The target was the bacterial SsrA-binding protein.

Target sequence: MRSSPSTPARPQAHPRHQGCHPVRKILLRNRTVHHNYDIIKSYEAGLVLKGWEVKSLRQGQGAVKDSFAKENQGTLMIENLYIPPYKNAPKSGEGQSRRPRNILLHAKEINKLKNAASNPGTTIAVIQIYLTPKGKIKAEIGIASGKTKHDKREALKKKDWQRQKQRLLKKDVRF

Starting minibinder: EQIGAGADPELEAAMYAFIARQWRLGKSNEEIAAELNRRFKNYVHYVDKYGDIVIITKALAAQ

The two are predicted to dock like this:
């Protein structure tokens, strides 16, 4: 069974998100967004962060669960993103834990998000924040459409069933 | 409580170096993630829907 052409010297960065990184470490994850919304489409975005914020995030501090993205006149910002000061952080960071932070995306992508968010029941969600191998912090920003209470219950049932199935498969992993 | 328990730059660098080396050997991302999970017990490594390797601490994955 011989494969097609020889393997390239290394896997290429995938073009699906333009400048996409094939490896990432999750720093903050918004689990409630998947409970409350269907993610229609998402984008990898940069963030404008202060040095102390980068250090705090790398140390595992922060929360994204209460955050949202807001567009204003072509500028997209994360609101209510929580990044607390690390021990011995500069005093200038006091009271800045939930300051608005700029999201870096191409204008076309911001316009797509703006236009999608104008639909009732649809919002721009911050799904996760992650670290690239080059040390850059990026965010996954998505178009999120609200679920009904019925759909939430059905999703929870499917998730519980999948977890039970995985546990059974683990116990049956022996040869 | 204070300094993040999940930050370990040396361990992260080791994971990235291992991945780069496995790519040179032609390993699939699925094979690499499985081996990372064996070697780095405080992390979960998986391949997402785009085929990319995702690294997450077990503490965050359990939330």
């Amino acid at each position: 069974m011989r494969s097609s052409p020889s393997t390239p010297a290394r896997p290429q960065a995938h073009p699906r998100h333009q400048g996409c990184h094939p490896v990432r470490k999750i720093l903050l994850r918004n689990r409630t967004v998947h409970h409350n919304y269907d993610i229609i489409k998402s984008y990898e975005a940069g963030l404008v962060l202060k040095g102390w914020e980068v250090k705090s995030l790398r140390q595992g501090q922060g929360a994204v669960k209460d955050s949202f993205a807001k567009e204003n006149q072509g500028t997209l910002m994360i609101e209510n993103l929580y990044i607390p000061p690390y021990k011995n952080a500069p005093k200038s960071g006091e009271g800045q834990s939930r300051r608005p932070r700029n999201i870096l995306l191409h204008a076309k992508e911001i316009n797509k998000l703006k236009n999608a968010a104008s639909n009732p029941g649809t919002t721009i969600a911050v799904i996760q924040i992650y670290l690239t191998p080059k040390g850059k912090i990026k965010a996954e920003i998505g178009i999120a459409s609200g679920k009904t209470k019925h759909d939430k219950r059905e999703a929870l049932k499917k998730k519980d069933w999948q977890r039970q199935k995985q546990r059974l498969l683990k116990k049956d992993v022996r040869f | 409580e204070q300094i993040g328990a999940g930050a370990d730059p040396e361990l992260e660098a080791a994971m990235y170096a291992f991945i780069a080396r496995q790519w040179r050997l032609g390993k699939s991302n699925e094979e690499i993630a499985a081996e990372l999970n064996r070697r780095f017990k405080n992390y979960v490594h998986y391949v997402d829907k785009y085929g990319d390797i995702v690294i997450i601490t077990k503490a965050l994955a359990a939330q």

All structures and binding effects described here were computed, and none was measured.

The starting minibinder served as the template for Glu12Arg. Binder Glu12, in the first helix, lay against target Lys25 and formed a salt bridge with it. The design underperformed badly in silico and could not be placed reliably on the target. Reversing the charge probably turned attraction to the lysine into repulsion.

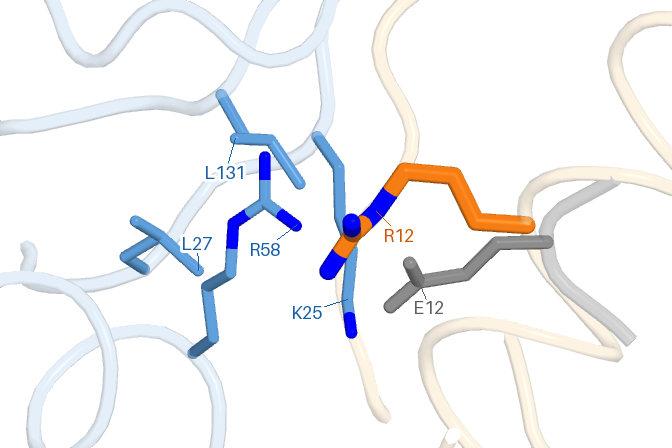
Glu12Arg near target Lys25, Leu27, Arg58 and Leu131, with the old side chain gray, the new one orange and target residues blue. In every panel, a dashed line is a polar contact in that particular model; a bond that most other predictions lack is treated as absent in the text.

Tyr50Ile replaced a binder loop residue that rested on target Arg16 and His17. This design underperformed the template, and its binding mode was uncertain. An aromatic ring can stack against arginine and histidine, which a branched aliphatic chain may have failed to mimic.

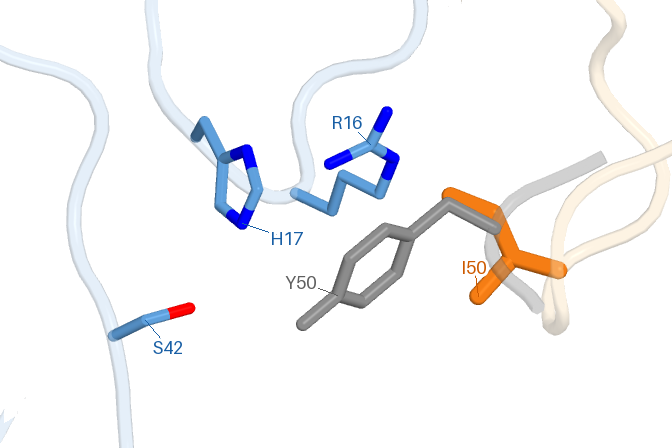
Tyr50Ile near target Arg16, His17 and Ser42.

Tyr16Trp/Ile55Leu changed a helix residue touching target Val23 and Pro133, and a second-strand residue that contacted target Lys25 and paired its backbone with Arg24 and Ile26. The pair underperformed in silico, yielding no dependable complex. Tryptophan may have been too bulky, or leucine less suited to the strand.

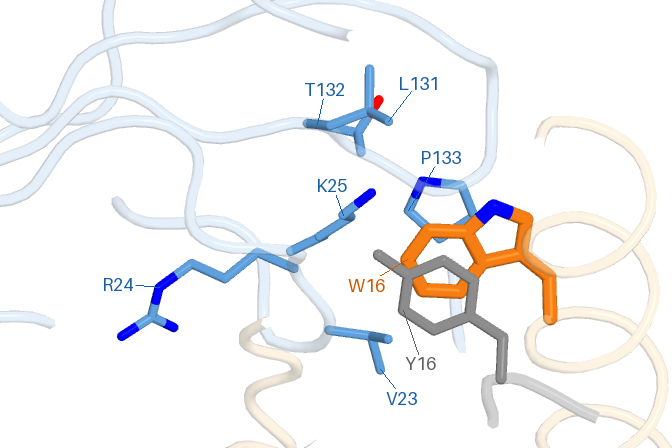
Tyr16Trp near target Val23, Leu131, Thr132 and Pro133.

Leu11Ala/Tyr16Phe combined a helix position lacking steady target contact with the tyrosine on target Val23 and Pro133. It outperformed the template by a wide margin and replaced it. Phe16 kept both contacts and added target Leu131 and Thr132, while binder Glu12 gained a salt bridge to target Arg58. Ala11 stayed off the interface. Losing the hydroxyl plausibly let the ring settle into this largely nonpolar patch, although the two mutations were not separated.

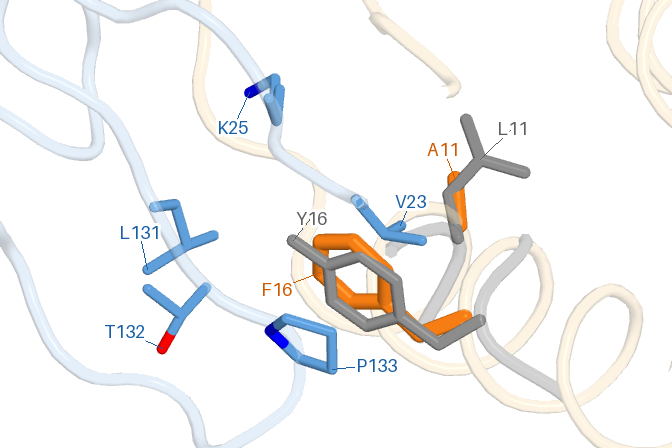
Leu11Ala/Tyr16Phe with target Val23, Lys25, Leu131, Thr132 and Pro133.

In Phe16Tyr/Trp23Arg/Asp52Ala, the ring on that patch changed along with binder Trp23, which touched target Val23, and binder Asp52, which bridged to target Arg16 and Arg24, hydrogen-bonded to Gln18 and contacted Pro22. The design underperformed in silico. The binder shifted: Tyr16 lost target Leu131 and Thr132, Arg23 hydrogen-bonded to the backbone of target His21, and Ala52 kept only Pro22. The ring's reduced contact again suggested an unwelcome hydroxyl, though any of the mutations could have contributed.

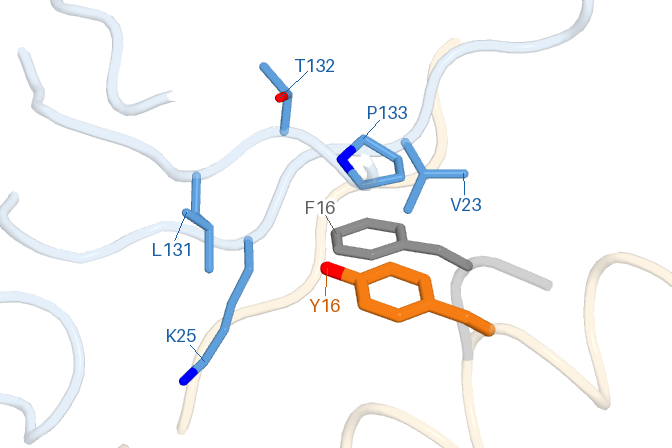
Phe16Tyr near target Val23, Leu131, Thr132 and Pro133.

Asn37Asp/Ile53Leu/Lys58Leu altered two binder helix residues with no steady target contact, plus Ile53, whose backbone paired with target Pro22 and Arg24. It underperformed the template. The binder adopted a different pose in which none of the new residues held the target. Leucine's weaker preference for strands may have loosened the pairing.

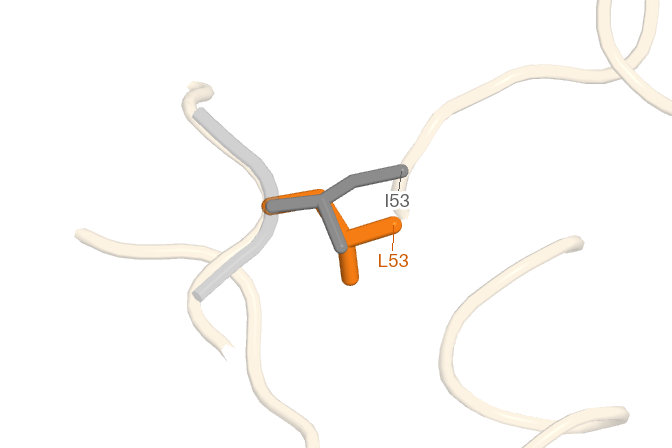
Ile53Leu, with no target residue near enough to be drawn.

Glu1Gln/Glu30Ala/Ala61Leu involved two noncontacting binder residues and Ala61, which grazed target Arg29 from the third helix. In silico it was about level with the template, which was retained. In a shifted pose, Leu61 contacted target Lys165 and Leu169 and made backbone hydrogen bonds to Arg29 and Lys165, but binder Tyr50 left target Arg16. Gain and loss may have canceled.

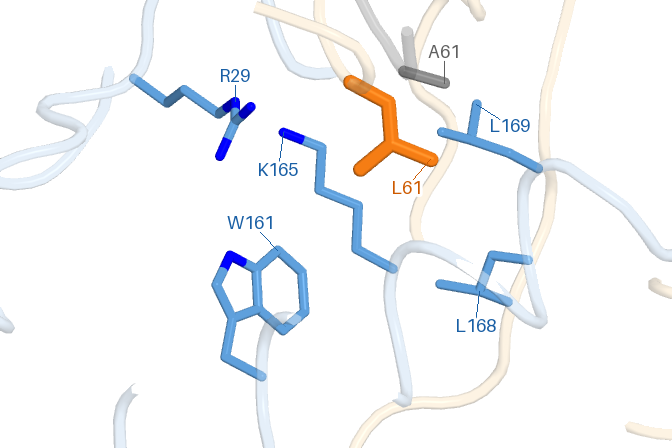
Ala61Leu near target Arg29, Trp161, Lys165, Leu168 and Leu169.

Ile55Phe/Ala62Tyr placed aromatic rings at the strand position paired with target Arg24 and Ile26 and at a third-helix position with no regular partner. The design underperformed severely. The binder sat elsewhere, with neither ring steadily engaged. Phenylalanine may have been too large for the paired strand beside target Lys25.

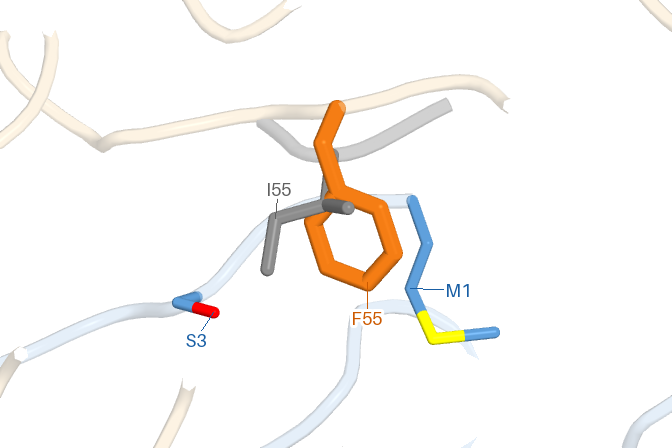
Ile55Phe with the old binder overlaid, near target Met1 and Ser3.

Glu12Ile/Val44Ile changed the acid that now bridged target Lys25 and Arg58 and touched Leu131, along with a noncontacting valine in the binder's first strand. This design fell far short in silico, without a trustworthy pose. Isoleucine could form neither salt bridge, the likeliest explanation.

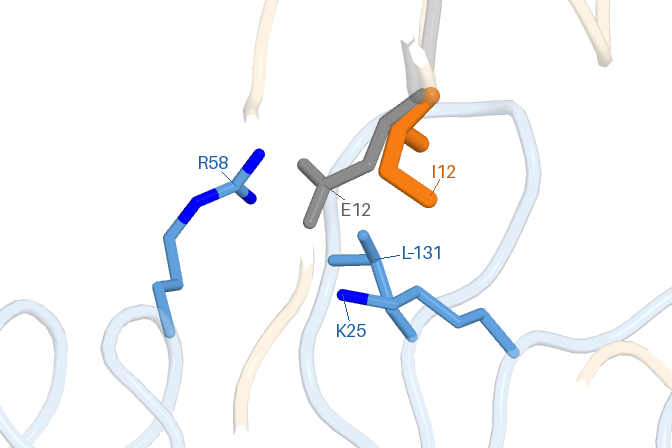
Glu12Ile near target Lys25, Arg58 and Leu131.

Glu12Asp shortened the same acid, between target Lys25 and Arg58, by one methylene. It outperformed the template in silico and was carried forward. Asp12 preserved both salt bridges and the Leu131 contact, and binder Pro9 now lay against target Arg58 with a backbone hydrogen bond to it. The shorter side chain probably drew the start of the helix closer.

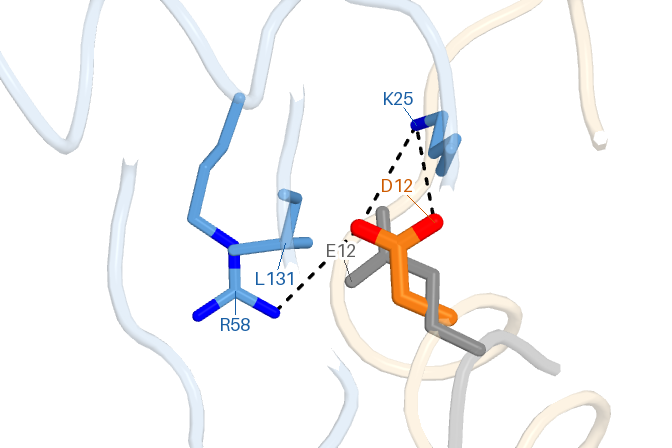
Glu12Asp near target Lys25, Arg58 and Leu131.

Pro9Ala/Ala61Ile replaced that proline on target Arg58 and the alanine whose backbone hydrogen-bonded to target Arg29. The result underperformed heavily, and no reliable complex emerged. Proline may have been needed to shape the start of its helix, or branched isoleucine may have strained the third helix.

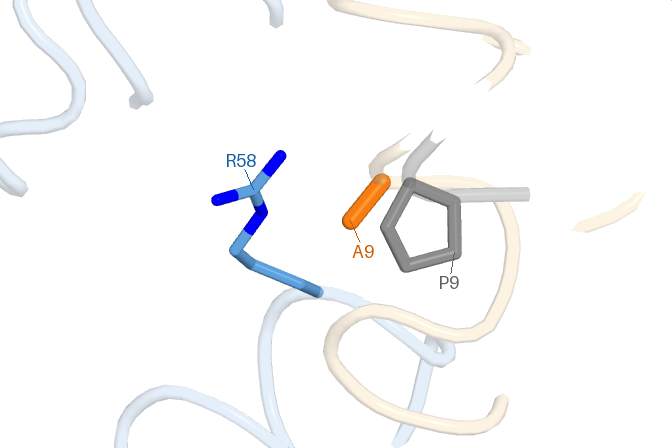
Pro9Ala near target Arg58.

Ile3Lys/Asp12Glu/Trp23Ile changed a binder loop residue brushing target Gln59, the acid bridging target Lys25 and Arg58, and the tryptophan on target Val23. In silico the design underperformed by a large margin, with its placement unresolved. Glu12 had supported a defined complex before, so the extra positive charge near a basic surface or the lost tryptophan probably added to the cost.

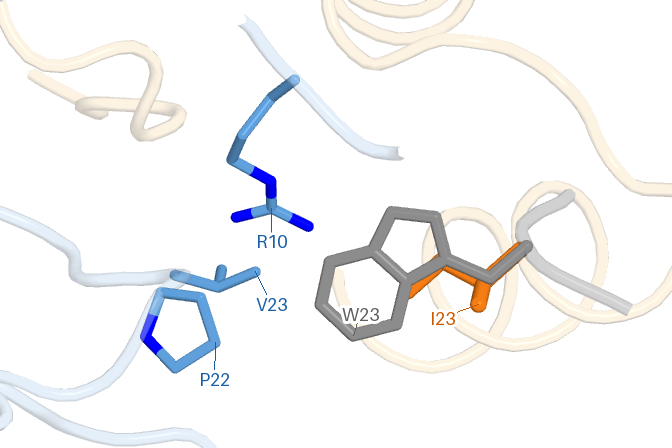
Trp23Ile near target Arg10, Pro22 and Val23.

Ile19Val/Lys49Pro/Val54Arg altered binder residues touching target Val23, His14 and Ile26, respectively. It greatly underperformed the template and gave no credible pose. Arg54 would have put a positive charge beside target Ile26 and Arg24, a plausible mismatch, though the smaller valine or rigid proline could also have hurt.

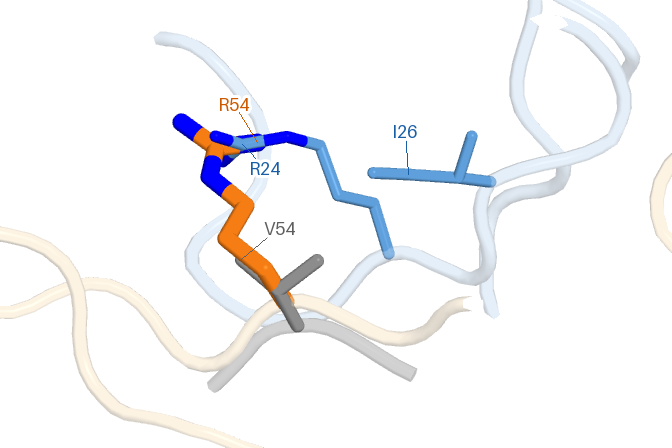
Val54Arg near target Arg24 and Ile26.

Asp12Tyr/Asp52Glu changed two binder acids, one paired with target Lys25 and Arg58, the other with target Arg16 and Arg24. This design also underperformed sharply in silico, leaving the binding mode undefined. Glu52 retained its charge, so the bulky, neutral Tyr12 was the stronger suspect.

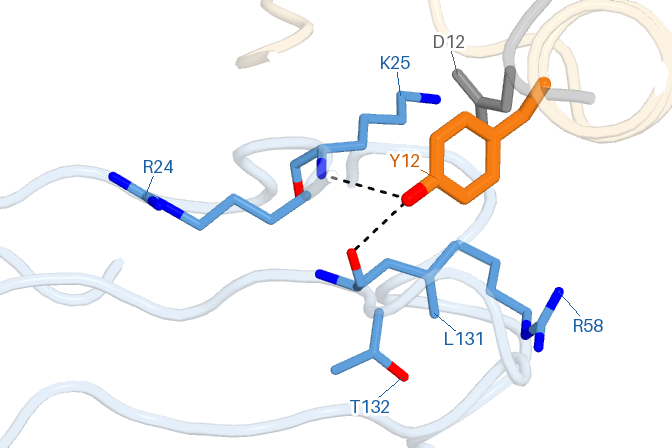
Asp12Tyr near target Lys25, Arg58, Leu131 and Thr132.

Phe16His/Ile53Leu replaced the ring on the target's Val23 patch and the strand residue paired with target Pro22 and Arg24. The template far outperformed it. In a shifted pose, Leu53 kept the pairing and touched target Val23, so leucine did not necessarily break the strand. His16 held only target Pro133, and binder Pro9 and Asp12 both lost target Arg58. The smaller, polar ring probably anchored the helix poorly.

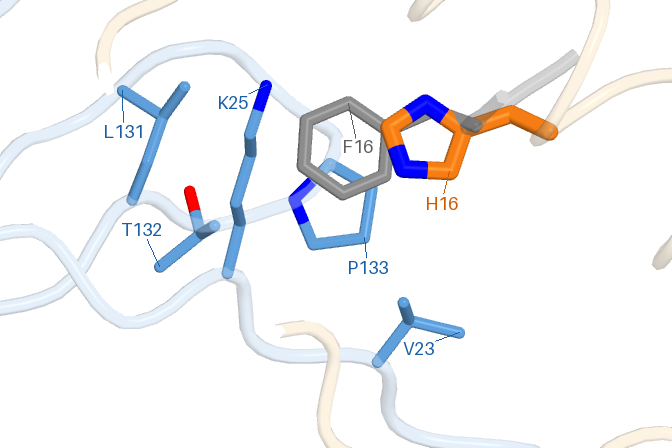
Phe16His near target Val23, Leu131, Thr132 and Pro133.

Pro9Trp/Ile53Val/Leu60Ile changed the proline on target Arg58, the same paired strand residue, and a third-helix leucine that touched target Ile26 and hydrogen-bonded to Arg29 through the backbone. The design underperformed drastically in silico and had no well-defined pose. Losing the proline may again have mattered, but the cause could not be isolated.

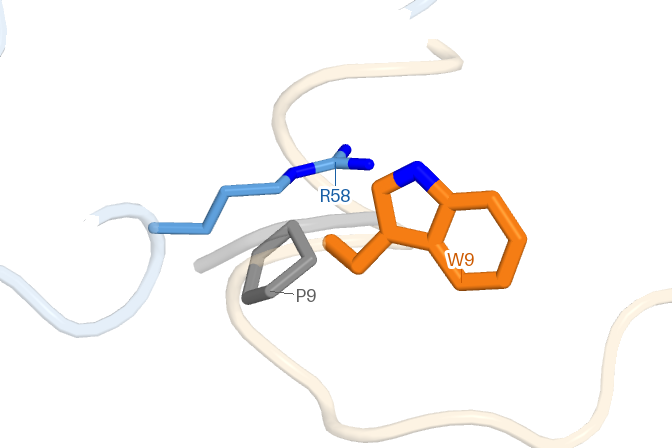
Pro9Trp near target Arg58.

Asp12Asn/Phe16Tyr modified the acid between target Lys25 and Arg58 and the neighboring ring on the Val23 patch. It underperformed the template substantially. The binder shifted, Asn12 held only target Lys25, now by a hydrogen bond, and binder Pro9 left Arg58. Tyr16 again reached just target Val23 and Pro133. Removing the charge and restoring the hydroxyl apparently weakened both helix anchors.

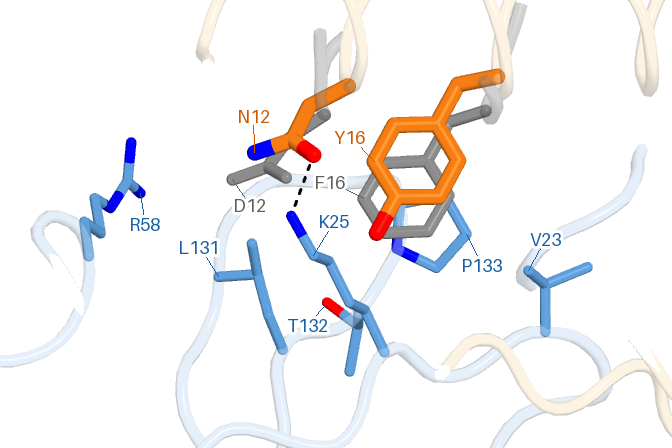
Asp12Asn/Phe16Tyr near target Val23, Lys25, Arg58, Leu131, Thr132 and Pro133.

Ile55Glu put an acid at the strand position that lay against target Lys25 and paired with Arg24 and Ile26. In silico this mutation underperformed by far, and the binder could not be placed with confidence. Despite the nearby lysine, the site seemed to need isoleucine's compact, nonpolar, strand-favoring shape more than a complementary charge.

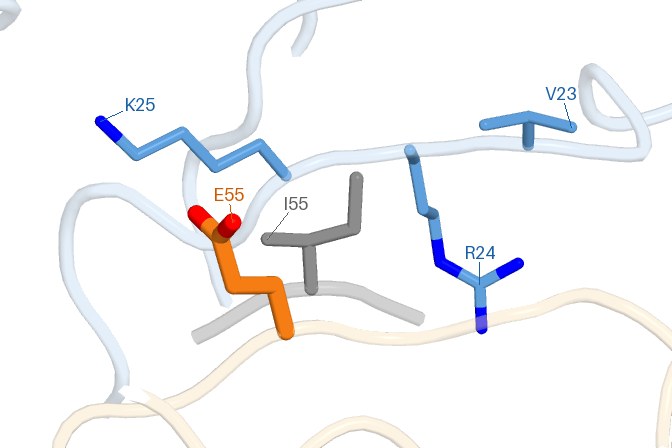
Ile55Glu near target Val23, Arg24 and Lys25.

Glu1Gln/Ala17Arg/Asp52Ala changed two binder residues without steady target contact and the aspartate that bridged target Arg16 and Arg24 and touched Pro22. The design outperformed the template in silico and took its place. Gln1 and Arg17 remained uninvolved, Ala52 kept only target Pro22, and binder Pro9 lost its hydrogen bond to target Arg58. The contacts did not explain the gain, but the Asp52 salt bridges were dispensable in this background.

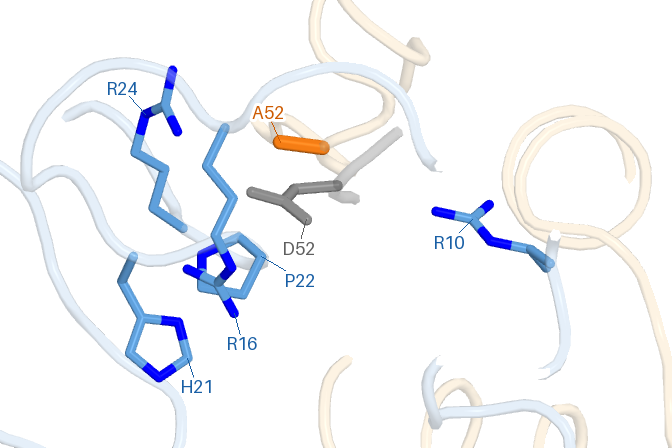
Asp52Ala near target Arg16, His21, Pro22 and Arg24.

The best design overall carried Glu1Gln/Leu11Ala/Glu12Asp/Tyr16Phe/Ala17Arg/Asp52Ala. It far outperformed the starting minibinder in silico, with a confidently predicted interface.

Final sequence: QQIGAGADPEADAAMFRFIARQWRLGKSNEEIAAELNRRFKNYVHYVDKYGAIVIITKALAAQ

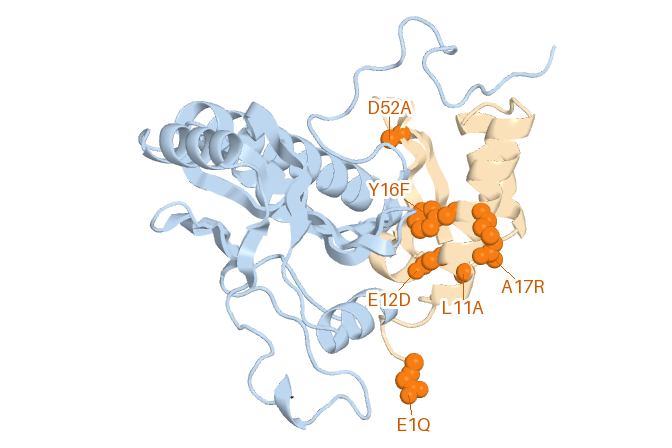
The final complex, with the target pale blue, the binder pale orange and side chains differing from the start as orange spheres.

The predictions favored a binder that paired a strand with target Pro22 to Ile26 and anchored a helix alongside. On the helix, position 12 called for an acid between target Lys25 and Arg58, preferably aspartate, and position 16 for phenylalanine on target Val23, Leu131, Thr132 and Pro133. On the strand, the favored residues were nonpolar and branched: Ile53, Val54, Ile55 and Ile56. Binder Tyr50 on target Arg16 and His17 was also worth keeping, as were Pro9 and Trp23, though those two were only changed alongside other mutations. Binder Asp48 on target Arg24 and the end of the third helix on target Arg29 and Arg31 completed the modelled interface.

The predictions disfavored neutral or positive residues at binder position 12, polar or larger rings at 16, and charge or added bulk at 55. Extra contacts alone were no guarantee of better predicted binding, and salt bridges differed in value: those at position 12 appeared central, whereas those at 52 could be given up.